# Reading a Minibinder Interface on a Rieske 2Fe-2S Domain, Mutation by Mutation

The target is a Rieske 2Fe-2S domain-containing protein from Pseudomonadota. Domains of this family hold an iron-sulfur cluster with paired cysteines and histidines.

Target sequence: MPEYRTIAKVADVPTNGSKLVVVDGRELLVCNSRDEIHVVENRCSHQDQPLDGGRVRNGYIFCPVHGMRFKLDNGEAIGQLTRVPLCVFDSRVVDGEVQVRLDPPDS

The binder is a 77-residue minibinder built from three helices.

Starting design: QISEKEKKRLLKKLDKKDVEFFNRVLRNFLLDGPKYGVTENDLYEMFAYLVPEDLSPSEIEKLYDRLKYEYIKKYFQ

This is the structural model for those sequences.
Amino acid sequence: MPEYRTIAKVADVPTNGSKLVVVDGRELLVCNSRDEIHVVENRCSHQDQPLDGGRVRNGYIFCPVHGMRFKLDNGEAIGQLTRVPLCVFDSRVVDGEVQVRLDPPDS
Amino acid sequence: QISEKEKKRLLKKLDKKDVEFFNRVLRNFLLDGPKYGVTENDLYEMFAYLVPEDLSPSEIEKLYDRLKYEYIKKYFQ
Repeated sequence: MPEYRTIAKVADVPTNGSKLVVVDGRELLVCNSRDEIHVVENRCSHQDQPLDGGRVRNGYIFCPVHGMRFKLDNGEAIGQLTRVPLCVFDSRVVDGEVQVRLDPPDS
Repeated sequence: QISEKEKKRLLKKLDKKDVEFFNRVLRNFLLDGPKYGVTENDLYEMFAYLVPEDLSPSEIEKLYDRLKYEYIKKYFQ
């Protein structure tokens, strides 16, 4: 069973924004939407581009290239450009710290 | 088309970062969006879901049309 690991402080994640962190060589985005923290992969499945620099608004992250958007709570790709969901990691906030469990989610 | 005054009024309701983001994505759309399957409806929906708490549906449509028209006019002089 993977344990939760602290990867960021909530205070360092911009409101309606994201913070890029690298954990075990993987690029993750810690997103703050409506004061809720979500941890997702830094990759848009439409054209395989980084999501870093995208807007985080209204429970979505918007890819900065062509505006493809994904729901932050479950990774659902919205629209017609891709059906491949964004990987969303199991995360929590404890004492102002963002913690995540990494691959694979427990079997 | 909405007037310049009405455009400025609507823009004041928005987060500057959302307007900058829309302009970036609009530019990318005009450069290569259709090549990668992006349609004008995709662009509109992106804008509408970027600002739904800031503008009414009618205001979204009007501002989107004005901003897109201005960018295309400037680009295609």

Every structure and every binding outcome described here is computed, and none has been measured.

In the starting model, helices 2 and 3 face the target, and the loop between them reaches over its edge. The middle of the interface is greasy: the binder's Phe21, Met46, Tyr49 and Leu50 gather around the target's Phe62, while the binder's Val25 lies against the target's His66 and Gly67. Charged pairs surround this core. Binder Asp15, Asp18 and Asp54 face target Arg55 and Arg57, and binder Glu53 pairs with target Arg34. At the far side, binder Tyr36, Gly37 and Asp42 meet target His46, Gln47 and Gln80.

Each step below mutates the best design so far, called the template. A set of mutations is carried forward only if it is predicted to improve on that template.

## F21V, Y36H and E53D

Phe21, on helix 2, fills a patch formed by the target's Gly54, Arg55, Phe62, Cys63 and Pro64. Tyr36, in the loop, packs on target Gln47 and His66, and its backbone hydrogen-bonds to His46. Glu53 forms a salt bridge with target Arg34.

Together the mutations are expected to hurt binding badly, and the template stays as it was. The model no longer settles on one way of docking, so there are no new contacts to read. One plausible factor is size, since valine fills much less space than phenylalanine.

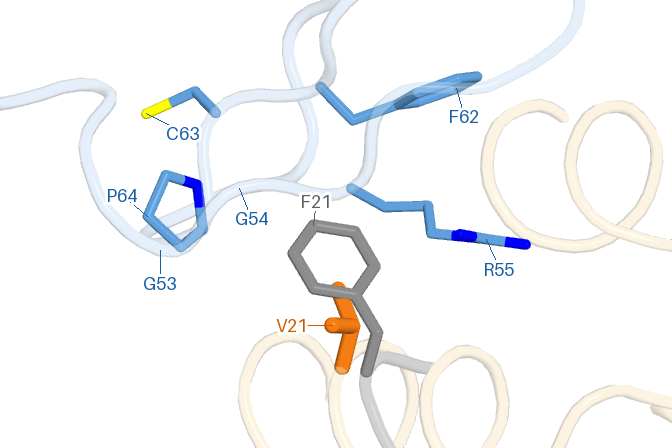
Close-up of F21V, with the old side chain in gray, the new one in orange and target residues, including Arg55, Phe62 and Pro64, in blue. Each close-up shows one of several predicted models, with close polar atoms joined by dashes; the text counts only contacts that most of the models share.

## K7F, V25I and M46F

Lys7, on helix 1, has no steady contact with the target. Val25 packs on target His66 and Gly67, and Met46, on helix 3, packs on target Phe62 and Gly67.

The prediction is a large loss, so the template is unchanged. Ile25 actually reaches further, adding target Pro64 and Val65, and Phe46 keeps both of Met46's contacts. The losses lie elsewhere: binder Lys17, Asp18 and Tyr36 give up packing on target Arg55, Arg57 and His66. Perhaps the rigid, bulky ring at position 46 shifts the fit, but the contacts don't settle it.

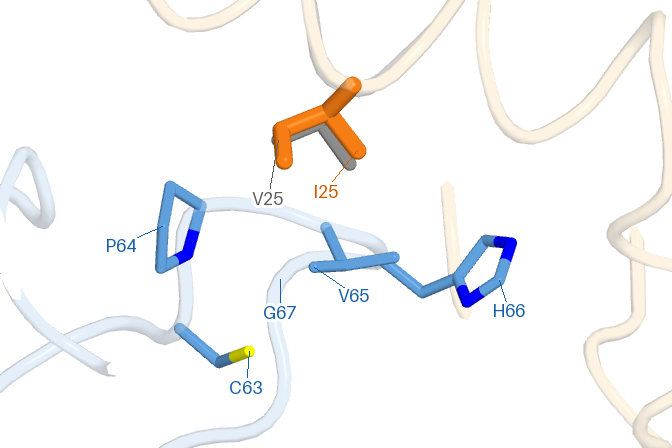
Close-up of V25I beside target residues Pro64, Val65, His66 and Gly67.

## D32Y, Y44F and M46Y

Asp32, in the loop, hydrogen-bonds to target His66. Tyr44 touches nothing steadily, and Met46 again sits against target Phe62 and Gly67.

This set, too, is expected to hurt severely and is dropped. No dependable docked arrangement emerges. D32Y removes an acid that had a polar partner, and M46Y puts a bulkier, more polar side chain into the greasy center; either could contribute.

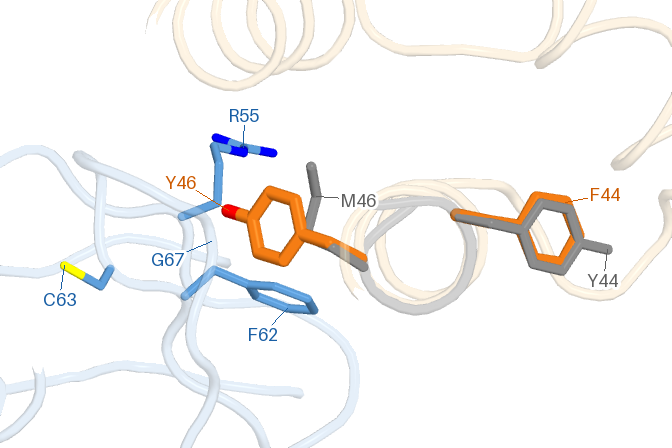
Close-up of M46Y and Y44F, with the variant laid onto the earlier design's pose, near target Phe62 and Gly67.

## D15Y, K17R and D54E

These positions face the target's arginines. Asp15 has a salt bridge with Arg55, Lys17 packs on Arg55, and Asp54 has a salt bridge with Arg57.

The combination is predicted to be worse, though not among the steepest drops, and the template stands. Tyr15 and Glu54 make no steady contact, so both salt bridges vanish. Arg17 still packs on target Arg55, despite the like charge. Binder Gly37 and Asp42 also lose contacts with target Gln80. Losing negative charge opposite the arginines is a likely part of the cost.

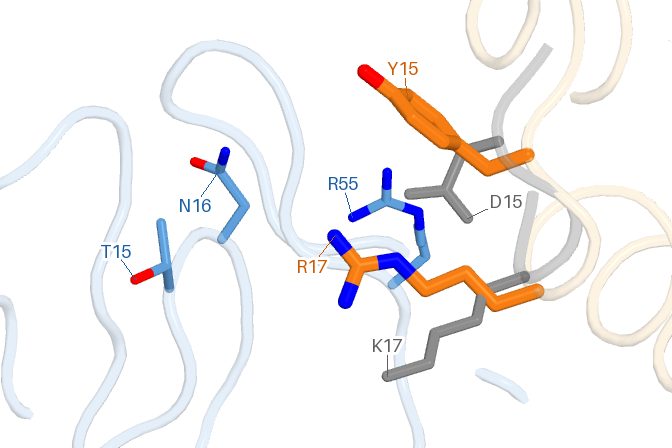
Close-up of K17R and D15Y near target Thr15, Asn16 and Arg55.

## K13R, F29M and N41Q

None of these residues does much at the interface. Lys13 and Asn41 have no steady target contact, and Phe29, on helix 2, only grazes target His66.

Here the model expects a clear improvement, so all three mutations join the template. The new side chains touch no more than the old ones did. The gains appear on and just after helix 3: Asp42 now packs on target Leu81, Tyr49 packs on Ile78, and the backbone of Val51 hydrogen-bonds to Asn58. The contacts don't show how the mutations bring this about, or which of them matters.

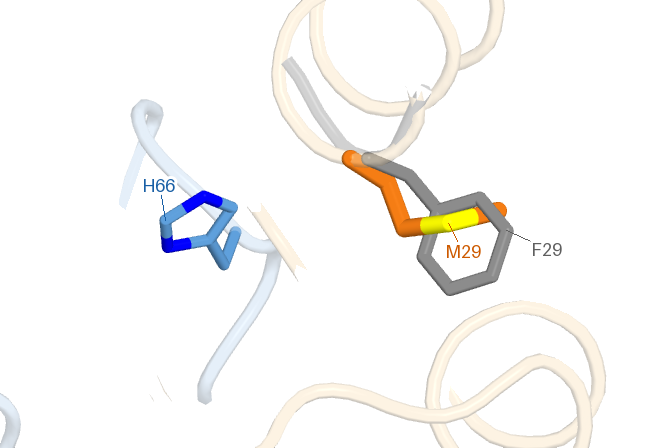
Close-up of F29M beside target His66.

## V25A, G33D and Y36V

Val25 packs on target His66 and Gly67, Gly33 brushes His66, and Tyr36 has its backbone hydrogen bond to His46 and its packing on Gln47 and His66.

Binding is predicted to suffer greatly, and the template is kept. Ala25 just grazes His66, Asp33 touches nothing steadily, and Val36 makes only slight contact with His46 and Leu81. Nearby, binder Asn28 loses its hold on target Pro64 and Val65. Smaller side chains at 25 and 36 probably leave this side of the interface underfilled.

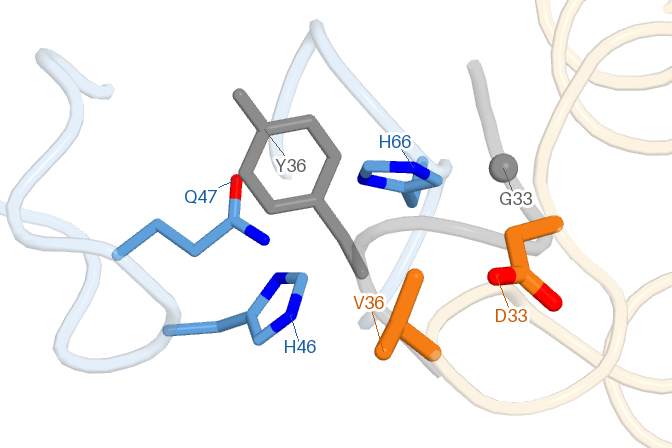
Close-up of Y36V and G33D near target His46, Gln47 and His66.

## L50E, V51Q and E53L

Leu50 packs on target Arg55, Arg57 and Phe62, and its backbone hydrogen-bonds to Asn58, as does Val51's. Glu53 pairs with target Arg34 and packs on Asn58.

The expected effect is a severe loss; nothing is carried forward. The model gives no trustworthy placement for the binder. L50E puts a charge beside greasy Phe62, while E53L takes one away from Arg34, so two sites may now be mismatched.

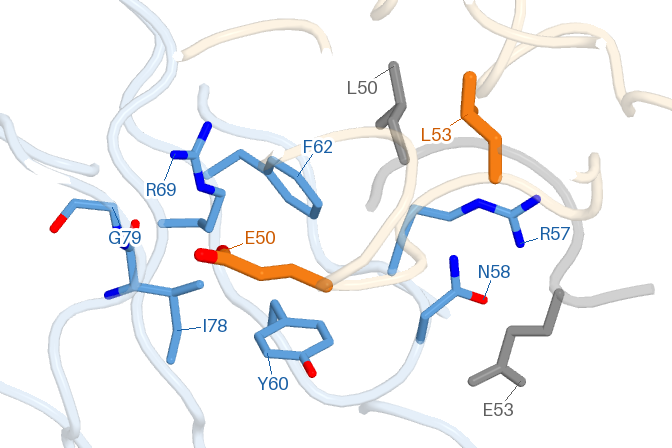
Close-up of L50E and E53L, with the variant laid onto the earlier design's pose, near target Arg57, Asn58 and Phe62.

## D15S, D18R and L50M

In the current template Asp15 only skims target Arg55 and Arg57. Asp18 has salt bridges with both, and Leu50 packs on both as well as on Phe62.

This is predicted to hurt a great deal, and the template remains. Again the docking is left unresolved. D18R offers the simplest explanation: it sets a positive charge against two arginines, where repulsion replaces attraction. The other two mutations can't be cleared, however.

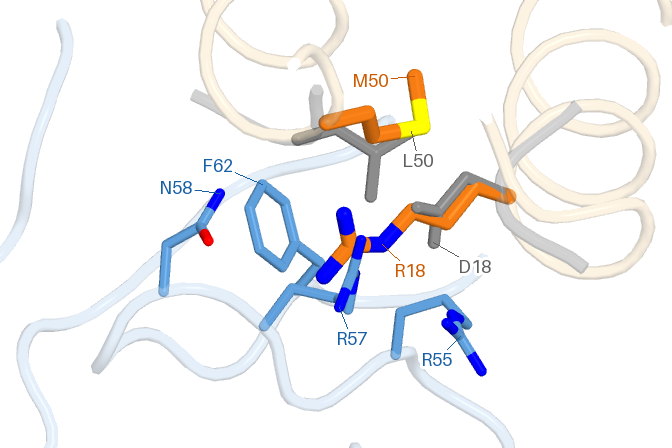
Close-up of L50M and D18R, with the variant laid onto the earlier design's pose, near target Arg55, Arg57 and Phe62.

## K17H, M29V and Y36V

Lys17 packs on target Arg55, Met29 grazes His66, and Tyr36 holds His46 through its backbone while packing on Gln47 and His66.

The set is expected to hurt, if less drastically than many, and is not adopted. Val29 packs more firmly on His66, and Asp15 regains a salt bridge with Arg57. Against that, His17 barely meets Arg55, Val36 loses Gln47, and binder Gly37 and Asp42 lose their hydrogen bonds to target Gln80. The loss of polar links around Gln80 may outweigh the gains.

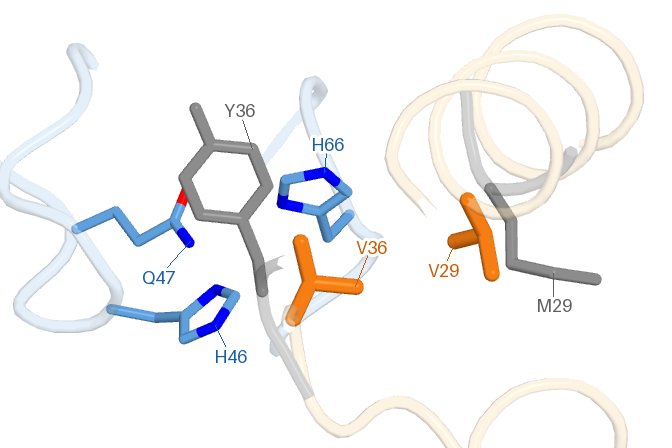
Close-up of Y36V and M29V near target His46, Gln47 and His66.

## G33E, D42M and V51F

Gly33 lightly touches target His66. Asp42, on helix 3, hydrogen-bonds to Gln80 and packs on Gln80 and Leu81. Val51's backbone hydrogen-bonds to Asn58.

A large drop is predicted, and the template holds. Met42 still packs on Gln80 and Leu81 but lacks the hydrogen bond, Phe51 loses the link to Asn58, and Glu33 makes no steady contact. Replacing an acid with a greasy side chain beside polar Gln80 is a reasonable suspect.

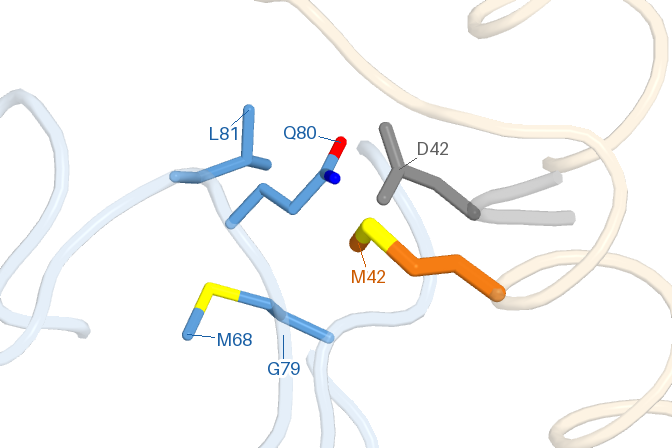
Close-up of D42M near target Gln80 and Leu81.

## D15S, D42H and E53L

Asp15 skims target Arg55 and Arg57, Asp42 holds Gln80 and packs on Leu81, and Glu53 pairs with Arg34.

The model expects much weaker binding, so these mutations are discarded. His42 finds a new hydrogen bond to the backbone of target His66 and keeps Leu81, but it leaves Gln80. Leu53 loses Arg34 and only brushes Asn58. Two acids facing arginines are gone, which likely costs favorable charge pairing.

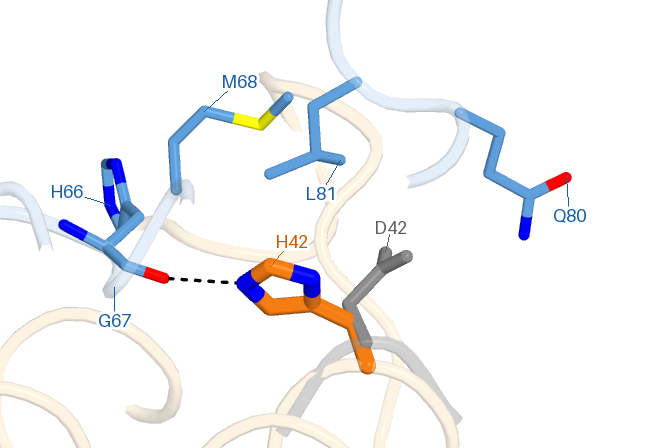
Close-up of D42H near target His66, Gln80 and Leu81.

## K17Q, M46Y and E53D

Lys17 packs on target Arg55, Met46 on Phe62 and Gly67, and Glu53 pairs with Arg34 and packs on Asn58.

Binding is again predicted to fall sharply, leaving the template in place. No stable docking can be read from the model. M46Y has now appeared in two quite different sets with the same result, which fits the idea that tyrosine is too large or too polar here, though neither set isolates it.

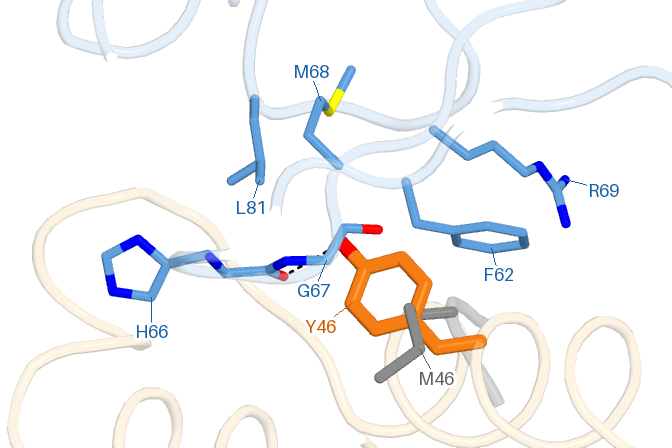
Close-up of M46Y near target Phe62, Gly67 and Arg69.

## N23Y, V25I and Y49L

Asn23 has no steady target contact. Val25 packs on target His66 and Gly67. Tyr49 packs on Tyr60, Phe62, Arg69 and Ile78, with a backbone hydrogen bond to Asn58.

This step is expected to help, and all three mutations enter the template. Ile25 extends to target Pro64 and Val65. Leu49 keeps Asn58, Tyr60 and Phe62 but releases Arg69 and Ile78, and Met46 now packs on Arg69. Binder Arg24 also gains a hydrogen bond to the backbone of Pro64. Isoleucine's extra bulk probably suits its patch, yet V25I made the same contacts in an earlier losing set, so it isn't sufficient alone.

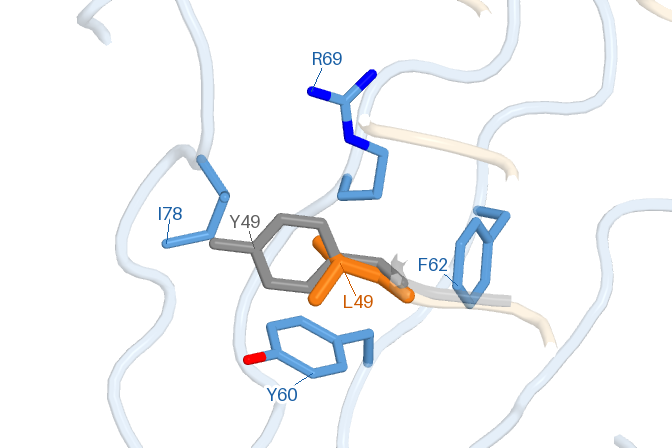
Close-up of Y49L near target Tyr60, Phe62, Arg69 and Ile78.

## G33H, D42N and E45Y

In the new template, Asp42 hydrogen-bonds to target Gln80, and its backbone does so to Arg69. Glu45 has a salt bridge with Arg69, and Gly33 brushes His66.

The prediction is strongly unfavorable, and the template is retained. Asn42 hydrogen-bonds to Arg69 and to the backbone of His66 but loses Gln80, while Tyr45 barely reaches Arg69. The likely problem is that Arg69 loses nearby negative charge, which new hydrogen bonds don't replace.

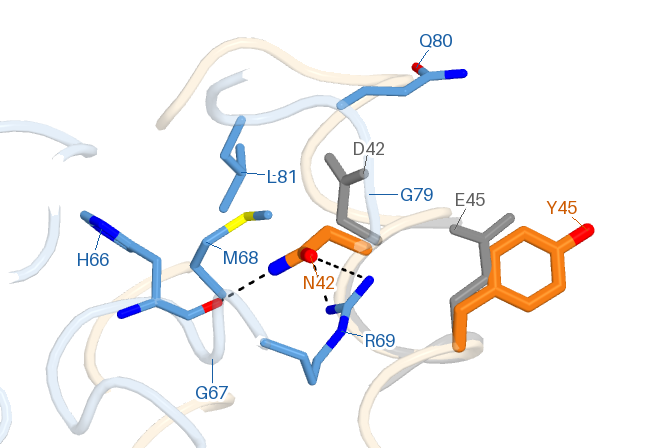
Close-up of D42N and E45Y near target His66, Arg69 and Gln80.

## I25M, D42Y and M46S

Ile25 packs along target Pro64, Val65, His66 and Gly67. Asp42 holds Arg69 and Gln80, and Met46 packs on Phe62, Gly67 and Arg69.

Much poorer binding is expected, and none of this is kept. Tyr42 gains hydrogen bonds to the backbone of Gly67, Arg69 and Ile78, yet Met25 retains only Gly67, and Ser46 swaps its packing for a hydrogen bond to Arg69. Small, polar serine probably can't fill the greasy space beside Phe62.

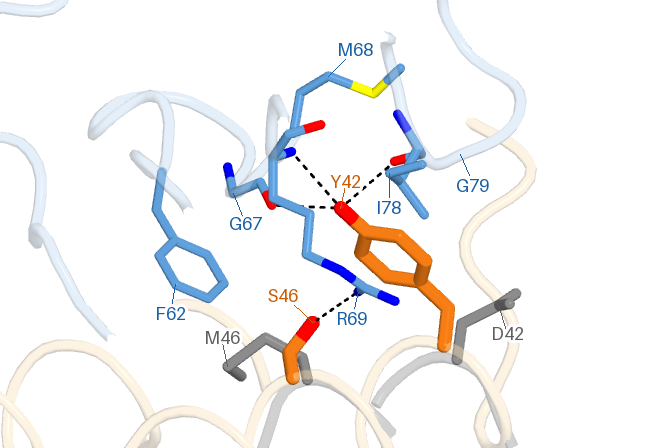
Close-up of D42Y and M46S, with the old binder laid onto the new pose, near target Phe62, Gly67 and Arg69.

## F21Y, I25T and E53V

Phe21 packs on target Gly54, Arg55, Phe62 and Pro64, Ile25 on the stretch from Pro64 to Gly67, and Glu53 pairs with Arg34.

The model sees essentially no difference, and without a gain the template stays. Tyr21 keeps most of the packing and adds a hydrogen bond to the backbone of Cys63. Thr25 only grazes its old partners, and Val53 keeps Asn58 but loses Arg34. Tyrosine preserves the aromatic ring, so its gains may offset losses at the other two sites.

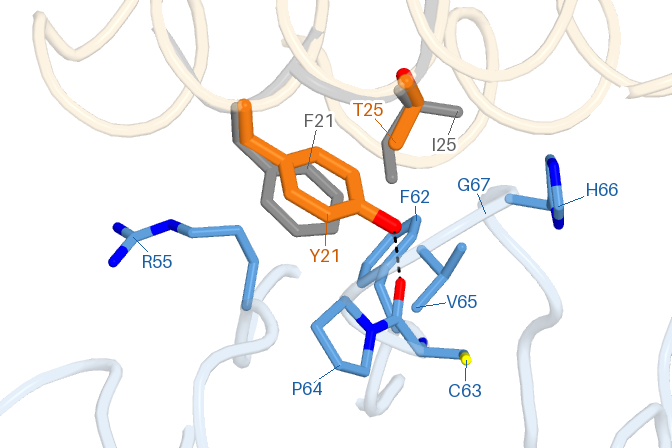
Close-up of F21Y and I25T near target Phe62, Cys63, Pro64 and His66.

## Y36R, D42S and L49I

Tyr36 meets target His46, Gln47 and His66, Asp42 holds Arg69 and Gln80, and Leu49 packs on Tyr60 and Phe62 with a backbone hydrogen bond to Asn58.

The mutations are predicted to do serious harm, and the template survives. Ser42 touches nothing steadily, and Arg36 makes only loose contact. Ile49 packs more widely but loses its backbone hydrogen bond. Serine is probably too short to replace aspartate's contacts, though the blame can't be divided.

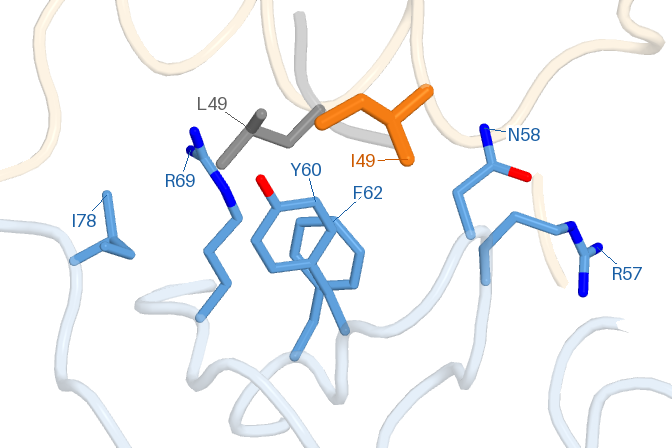
Close-up of L49I near target Asn58, Tyr60, Phe62 and Arg69.

## V38Y, T39S and D42E

Val38, in the loop, packs on target His66 and Leu81. Thr39 has no steady contact, and Asp42 holds Arg69 and Gln80 while packing on Leu81.

Binding is expected to weaken greatly, so the template is final. Tyr38 trades its packing for a hydrogen bond to the backbone of Gly67. Glu42 still packs on Gln80 but loses the hydrogen bonds and Leu81. Since glutamate keeps the charge, its extra length may be what fits poorly.

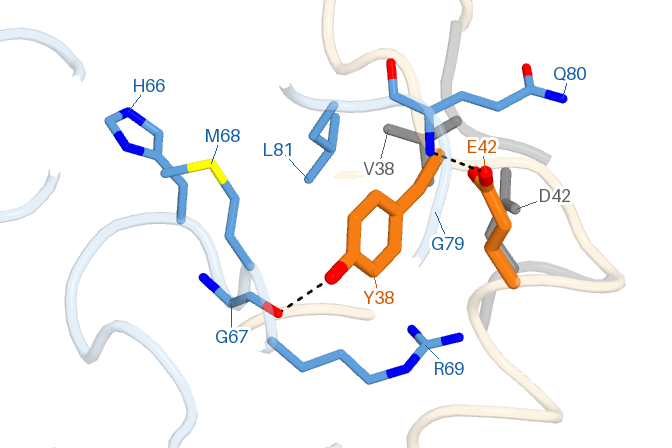
Close-up of V38Y and D42E, with the old binder laid onto the new pose, near target Gly67, Gln80 and Leu81.

## The best design

The best design carries K13R, N23Y, V25I, F29M, N41Q and Y49L, and is predicted to be far better than the start.

Final design: QISEKEKKRLLKRLDKKDVEFFYRILRNMLLDGPKYGVTEQDLYEMFALLVPEDLSPSEIEKLYDRLKYEYIKKYFQ

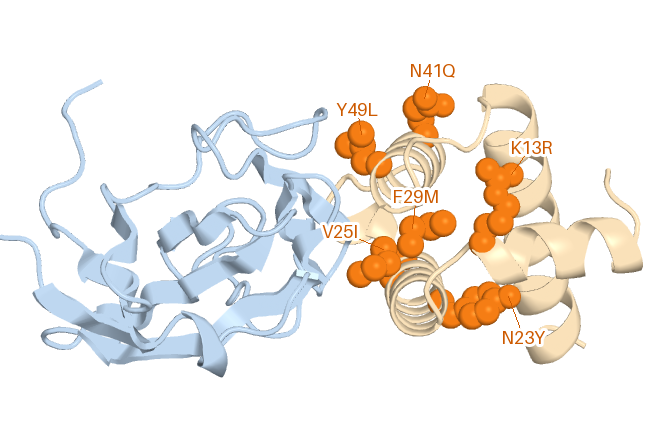
The whole final complex, with the target in pale blue, the binder in pale orange and the side chains that differ from the start as orange spheres.

## What this target wants from a binder

The predictions favor a greasy core around target Phe62. Position 21 favors an aromatic side chain: phenylalanine serves well, and tyrosine appears in a set that breaks even. Position 25 favors isoleucine along Pro64 to Gly67; alanine and methionine appear only in losing sets, while threonine belongs to the break-even one. Methionine at 46 and leucine at 50 look best left alone, since every set that changes them loses. Position 49 accepts leucine in place of tyrosine, but isoleucine comes with a loss.

Around that core, the target's arginines call for acids. Asp18 faces Arg55 and Arg57, and Glu45 faces Arg69; placing positive charge at 18 looks especially risky. Glu53 suits Arg34, but the break-even set lacks that salt bridge, so it may be dispensable. Asp15's salt bridge with Arg57 returns in several losing designs, so it is no sign of success by itself.

Aspartate at 42 has the most consistent support: greasy, aromatic, neutral polar and longer acidic replacements all accompany large losses. Tyr36 likewise has no successful substitute, and Gly33 is best not burdened with a larger polar side chain. Finally, both improving sets include residues with little or no target contact, so positions away from the interface deserve attention too. Because the mutations came in groups, these are preferences to test one at a time.